# Designing a minibinder against an MXAN-0049 immunity domain protein

The target is the Immunity MXAN-0049 protein domain-containing protein from Alphaproteobacteria.

Target sequence: MPISLYEFAVLEDQEWVLPVDDNYFEVFFGLDGRVLDTWDPPVMQRIADDDRVYLYSDFPWLGEHAPLLRKPAVDALAASLQPYGQLLPLRGEEVWLFNVTNVIDALNKERSQIVTFEDGDILAIERYAFHADRIGNAEIFKLPMRASSVFVNDVFVDRVRNAGLKTVSFKPVWTSDEAGSADP

Starting binder: SHRKRQLRTLQRQAKSIFPLPVTVEIVDEDSDTPEIVIFAPKQAAKFLKHHKLLFDKIEANGIRYRIVV

Folding the sequences together gives this model.
Amino acid sequence: MPISLYEFAVLEDQEWVLPVDDNYFEVFFGLDGRVLDTWDPPVMQRIADDDRVYLYSDFPWLGEHAPLLRKPAVDALAASLQPYGQLLPLRGEEVWLFNVTNVIDALNKERSQIVTFEDGDILAIERYAFHADRIGNAEIFKLPMRASSVFVNDVFVDRVRNAGLKTVSFKPVWTSDEAGSADP
Amino acid sequence: SHRKRQLRTLQRQAKSIFPLPVTVEIVDEDSDTPEIVIFAPKQAAKFLKHHKLLFDKIEANGIRYRIVV
């Protein structure tokens, strides 16, 4: 059975929920898959703009590295999420951060198209390829890198669709039967 | 070229990090010090510091940047 992987993607008018205090952005960019034993919930705000109407989302946008869930998404998915990370409450908005703790060194660097800075740090991965055997049946994982995207498989995507959750989108990034997925 | 690939990648990435529509242009693309110009609403300027790691790396790679409000 081929594996299909996706990352969260922002829809054009999807609402954003961001920390009120700018210093808390480092909390979200610092997520690296470790279990957080203590948690001081950041105060969050929904972004408003005089010229735009943002759509309600059960997954308000912060970034593909830091999924946020409103209560309907928590109610629908908490059991499915539990093996893969922590649901951490936030303040100001009734939302939870899903801290993915399932870290898998799954990137096939030889088959991926990676753009780097001069010091070799990754700027972007233009085309992902993965080691399917390392992923197995995991529905959710992240790569061992700071602020990795959260990757999900088609089973999880179907859970979201079947729950009827609003204003959430997934971008396909790789399937195990694509060119570039072959093991050497 | 590798530099042009970096600039196009950065153009795309810089556009994607703002919660508001922005326009990103590349100026002096063929020079030793090309510039990324971000045309954005006033409140978008504050998001640069939230992505300090990215923008510090951009400057370390000889690429200038600025926001035009």

All structures and binding changes described here are computational predictions, not experimental observations.

## The two helices and the target's 115–126 stretch

The first design carries Gln13→Met/Phe18→Arg, both in the binder's first helix. Gln13 hydrogen-bonds to the backbone of target Leu123, and Phe18 grazes target Trp16. Following these mutations, the target is predicted to be bound far more weakly than by the starting binder, which remains the working design. The variant cannot be placed reliably on the target. Methionine cannot make glutamine's hydrogen bond, and arginine puts a charge where a greasy ring was; either could be responsible.

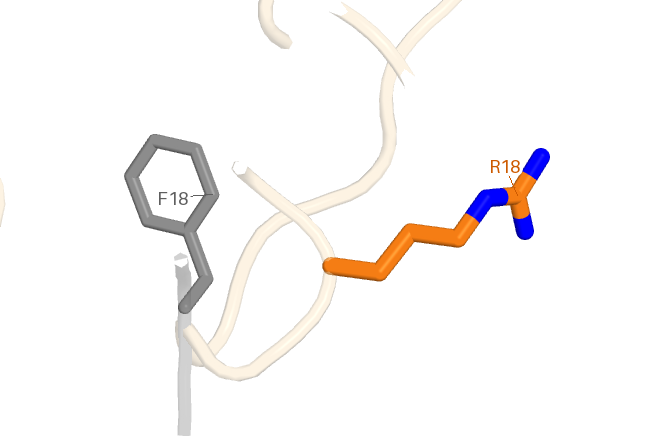
Phe18→Arg laid onto the earlier pose, with no target residue near enough to draw; close-ups show old side chains in gray, new ones in orange and target residues in blue. Only one of the repeated predictions is pictured each time, with dashes for its possible hydrogen bonds; the text goes by what most predictions agree on, which may be fewer bonds.

Next comes Gln6→Arg/Lys57→Arg. Gln6, in the first helix, hydrogen-bonds to the backbone of target Thr116. Lys57, in the second, lies against target Phe117 and forms salt bridges with Asp119 and Asp121. Compared with the working design, this binder shows a predicted loss of affinity. Its position on the target becomes uncertain. Arginine preserves the charge at 57, so shape may matter at one or both sites.

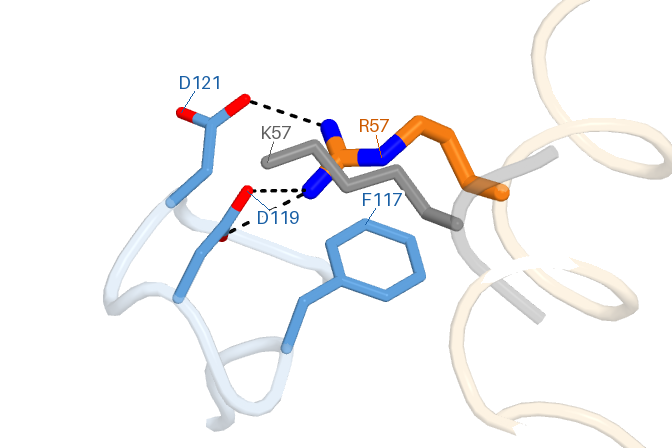
Lys57→Arg with target Phe117, Asp119 and Asp121.

In Pro21→Ser/His50→Phe, the binder's loop residue Pro21 starts against target Arg52, and second-helix His50 against target Phe25. The modeled complex suggests that binding is essentially unchanged, and the working design stays. Ser21 finds no lasting partner, while Phe50 touches target Phe25 and Leu62. The added hydrophobic contact may offset the lost one, or neither may matter much.

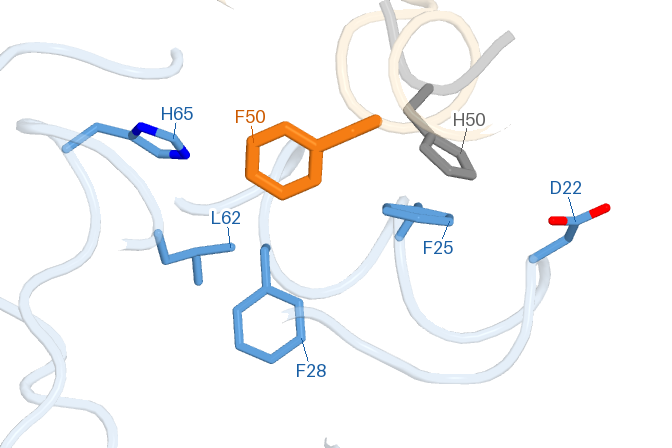
His50→Phe with target Asp22, Phe25, Phe28, Leu62 and His65.

Arg5→Trp/Gln6→Arg alters neighbors in the first helix. Arg5 rests on target Val115 and pairs with Glu126, while Gln6 bonds to target Thr116. In silico, affinity declines relative to the working design. No dependable pose emerges. Tryptophan cannot form the salt bridge, but Gln6→Arg has now appeared in two setbacks and is equally suspect.

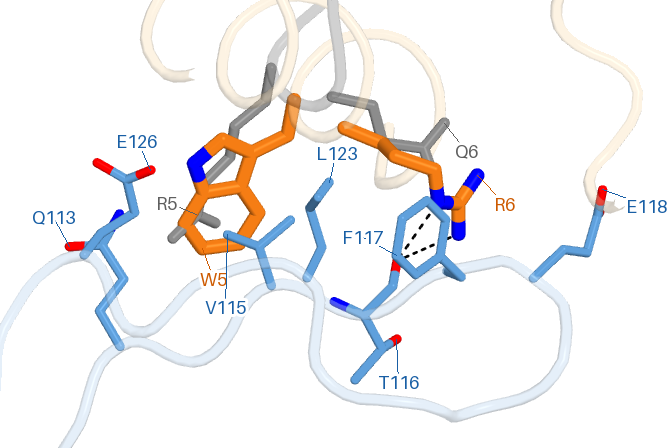
Arg5→Trp/Gln6→Arg with target residues including Val115, Thr116, Leu123 and Glu126.

Leu10→Val/Lys57→Phe changes first-helix Leu10, which sits on target Leu123, and the lysine that bridges the two target aspartates. With these mutations, the target is expected to be bound much less well than by the working design. The arrangement of the complex is unresolved. Valine is shorter than leucine and less suited to helices, and phenylalanine offers the aspartates no charge, so both may contribute.

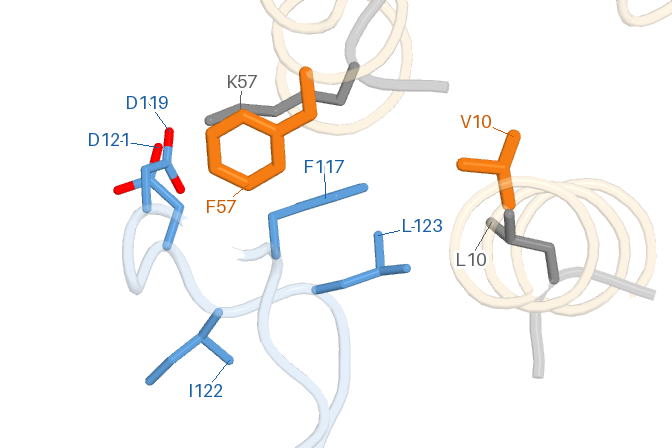
Leu10→Val/Lys57→Phe with target Phe117, Asp119, Asp121, Ile122 and Leu123.

Arg12→Asn/His50→Asn replaces a first-helix arginine paired with target Glu126 and the histidine beside target Phe25. Against the working design, this binder shows no real change in computed affinity and is not adopted. Asn12 loses the salt bridge and Asn50 still touches Phe25, while binder Phe47 and Leu53 pick up target Trp16 and Phe29. The Arg12 bridge looks dispensable, perhaps because Arg5 also serves Glu126.

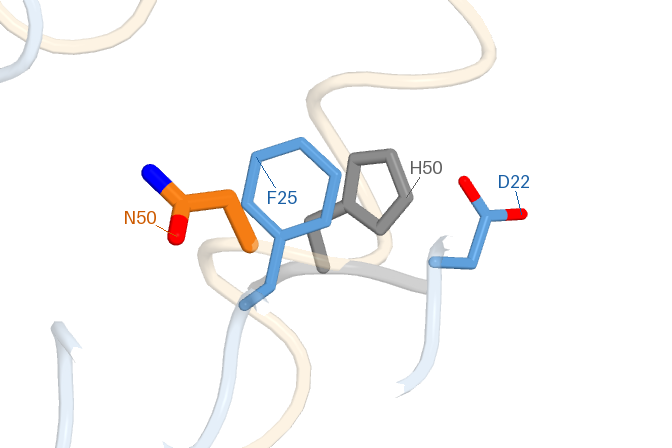
His50→Asn with target Asp22 and Phe25.

Arg5→Thr/Leu10→Ser swaps the residues on target Val115, Glu126 and Leu123 for small polar ones. The model suggests looser binding than with the working design. It offers no trustworthy pose, but shorter side chains would plausibly leave Val115 and Leu123 uncovered and Glu126 short of a partner.

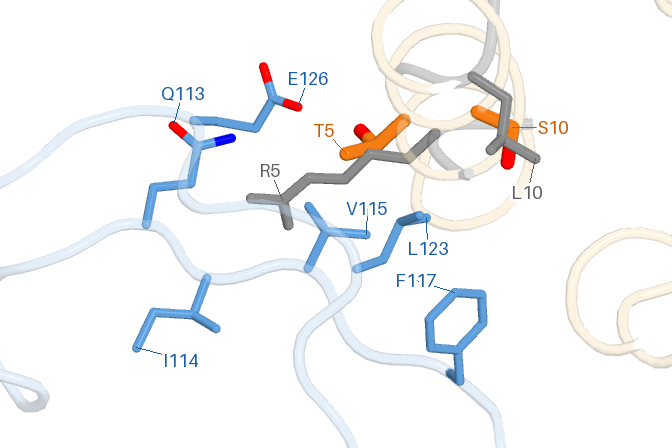
Arg5→Thr/Leu10→Ser with target residues including Val115, Leu123 and Glu126.

His2→Lys/Lys15→Pro changes both ends of the first helix. His2 brushes target Thr116 and Glu118, and Lys15 has no consistent partner. In silico, affinity improves greatly, and this becomes the working design.

The binder shifts on the target. Lys2 hydrogen-bonds to target Thr116 and the backbone of Phe117, and Pro15 lightly meets target Trp16. Binder Ser16 gains a hydrogen bond to target Glu64, and binder Ile17 settles on target Leu123 and Ala124. The Arg12 bridge and binder Pro19's earlier contacts go. Proline restricts the backbone and may reshape the end of the helix, although neither mutation is tested alone.

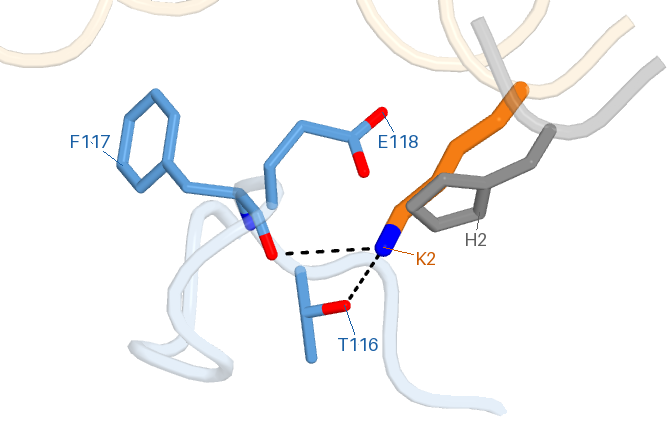
His2→Lys with target Thr116, Phe117 and Glu118.

## The second helix and the flanking contacts

His50→Phe/Asn61→Phe is made in this shifted pose. Binder His50 now hydrogen-bonds to target Asp22 and touches Phe25; binder Asn61 touches target Phe117 and bonds to the backbone of Glu118. Following the change, predicted binding is weaker than the working design's. Both rings keep some contact, but neither can make those hydrogen bonds, and binder Ile17 and Ile58 lose contacts too. Phe50 was tolerated earlier, so the cost may come from position 61 or from His50's new role.

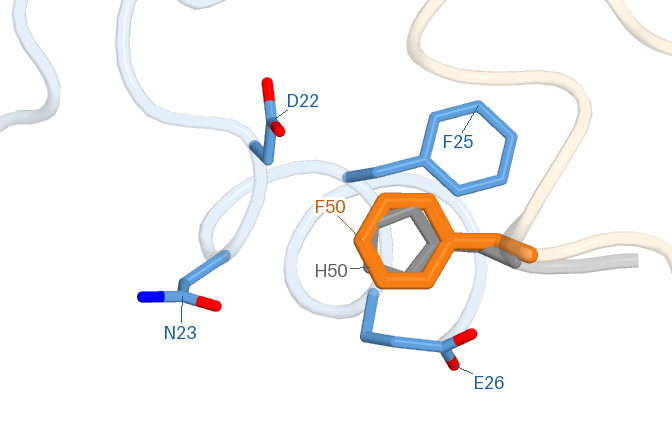
His50→Phe with target Asp22, Asn23, Phe25 and Glu26.

Gln43→Leu/Lys49→His also falls in the second helix. Gln43 hydrogen-bonds to target Gln45 and the backbone of Ala48 while touching Ile47, and Lys49 pairs with target Asp22. The variant shows about the same predicted affinity as the working design, which is retained. Leu43 nestles against target Leu18, Gln45 and Ile47, His49 only skims Asp22, and the Arg12 bridge returns. Hydrophobic contact may be compensating for lost polar bonds.

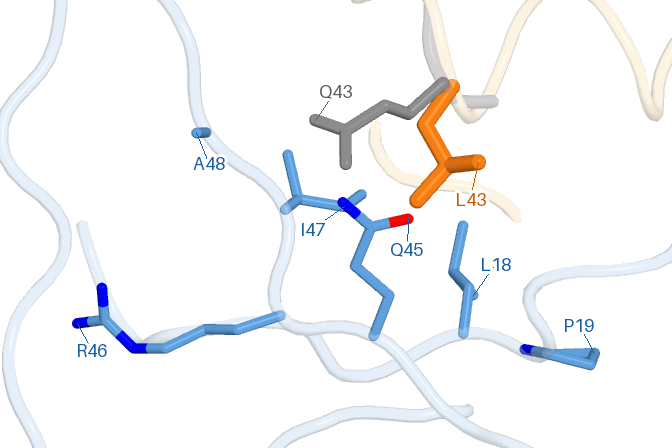
Gln43→Leu with target residues including Leu18, Gln45, Ile47 and Ala48.

Pro21→Tyr/Lys57→Tyr replaces the loop proline, now against target Trp16 and Leu18, and the lysine between target Asp119 and Asp121. The modeled binding is far looser than the working design's. The variant has no reliable placement. Tyrosine may crowd the loop site, and this is another setback involving Lys57, though always alongside a second mutation.

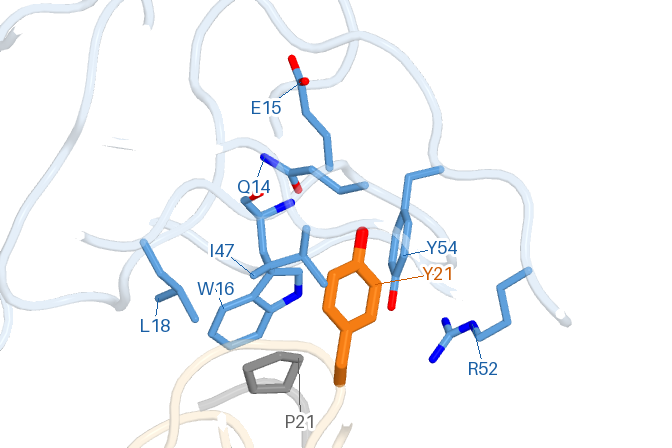
Pro21→Tyr laid onto the earlier pose, with target residues including Trp16, Leu18, Ile47 and Arg52.

Leu54→Ile/Asn61→Asp changes two second-helix residues that touch target Phe117, with Asn61 also bonded to Glu118. Computed affinity is on par with the working design, so neither mutation is kept. Ile54 hardly reaches Phe117. Asp61 retains the backbone hydrogen bond despite the like charge of Glu118 nearby. Together with the Phe61 result, this suggests that a small polar group suits the site.

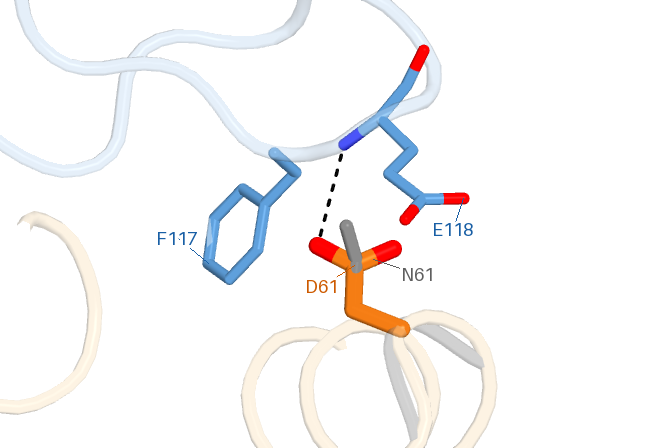
Asn61→Asp with target Phe117 and Glu118.

Lys2→Leu/Gln13→Asn returns to the first helix. Lys2 bonds to target Thr116 and Phe117, while Gln13 now only skirts target residues 124–126. After these mutations, the target is predicted to be bound about as well as by the working design, which stands. Leu2 loses both hydrogen bonds, and Asn13 just brushes target Glu126. Those bonds apparently contribute little.

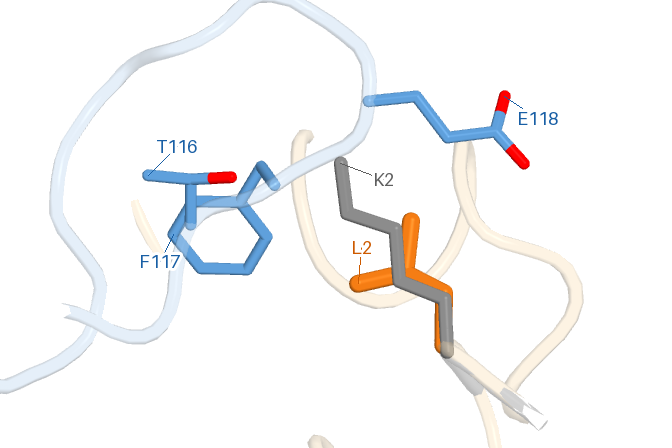
Lys2→Leu with target Thr116, Phe117 and Glu118.

Lys2→Asn/Lys49→Arg changes the same lysine and the one paired with target Asp22. Again the binder shows no appreciable change in predicted affinity, and the working design is kept. Asn2 has no stable contact, and Arg49 preserves the salt bridge. With Lys2 replaceable in two designs, the earlier gain more plausibly reflects Pro15 and the shifted pose, though this remains an inference.

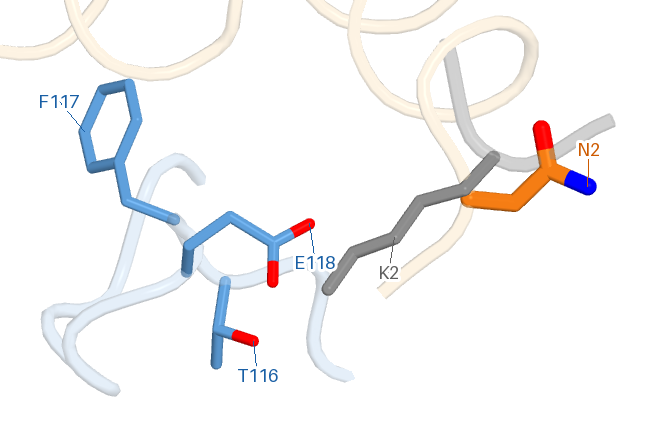
Lys2→Asn with target Thr116, Phe117 and Glu118.

## The binder's loop and the target's 16–29 surface

In Pro19→Ala/Phe47→Leu, the binder's loop residue Pro19 starts against target Phe29 and His65, and second-helix Phe47 against target Leu18, Pro19, Asp22 and Phe25. The modeled complex suggests tighter binding, making this the working design. Ala19 lies against target Phe25 and Phe29, and Leu47 against target Leu18, Asp21, Asp22 and Phe25. Smaller nonpolar residues may fit more snugly around Phe25, but the credit cannot be divided between them.

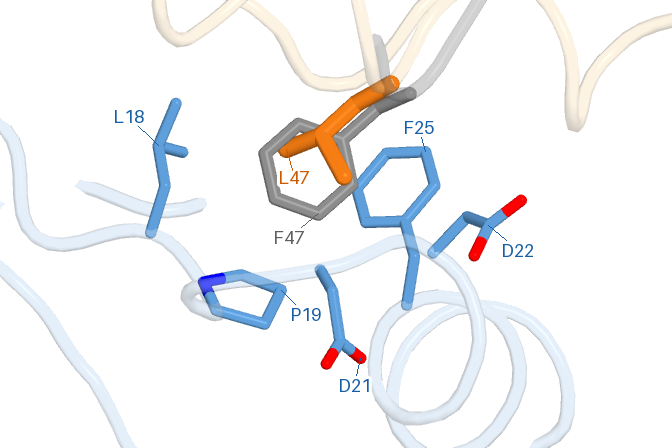
Phe47→Leu with target Leu18, Pro19, Asp21, Asp22 and Phe25.

Pro21→Ala/Gln43→Ser changes the proline on target Trp16 and the glutamine anchored to target Gln45, Ile47 and Ala48. In silico, affinity falls sharply below the working design's, and the variant is dropped. Ala21 still touches Trp16, but binder Pro15 no longer does, and Ser43 makes only glancing contacts. Serine seems too short to supply either glutamine's bonds or leucine's packing. A more flexible loop could also contribute.

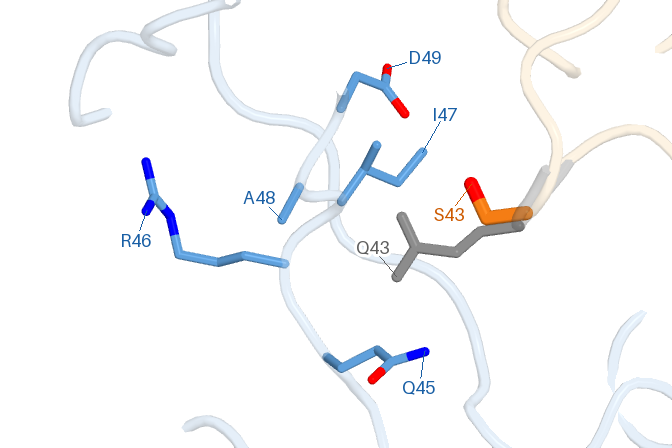
Gln43→Ser with target Gln45, Arg46, Ile47, Ala48 and Asp49.

## What the target wants

The best design carries His2→Lys/Lys15→Pro/Pro19→Ala/Phe47→Leu. It is predicted to bind far better than the starting binder, with a confidently modeled interface.

Final binder: SKRKRQLRTLQRQAPSIFALPVTVEIVDEDSDTPEIVIFAPKQAAKLLKHHKLLFDKIEANGIRYRIVV

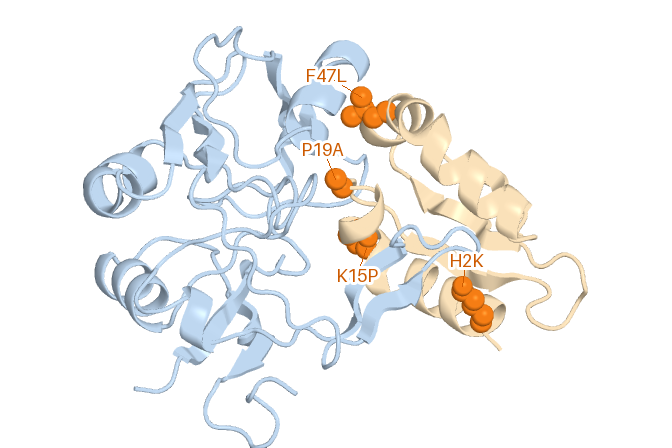
The whole final complex, with the target pale blue, the binder pale orange and side chains that differ from the start as orange spheres.

Along the target's 115–126 stretch, the predictions favor a binder with Arg5 reaching Glu126, Gln6 bonding to the Thr116 backbone, and hydrophobic Leu10 and Ile17 covering Leu123. They favor Lys57 between target Asp119 and Asp121, and a small polar residue at 61 for the Glu118 backbone.

Across target Trp16, Leu18, Phe25 and Phe29, they favor compact nonpolar binder residues: Pro15, Ala19, Pro21 and Leu47. Binder position 43 appears to need the reach of glutamine or leucine, and a polar residue at 50 can bond to nearby target acids. Positions 2, 12 and 49 look more forgiving.

The predictions argue against aromatic rings at binder positions 5, 21, 57 and 61, arginine at 6 or 57, and shortened side chains at 5, 10 and 43. Because every mutation came in a pair, each of these single-position preferences is inferred.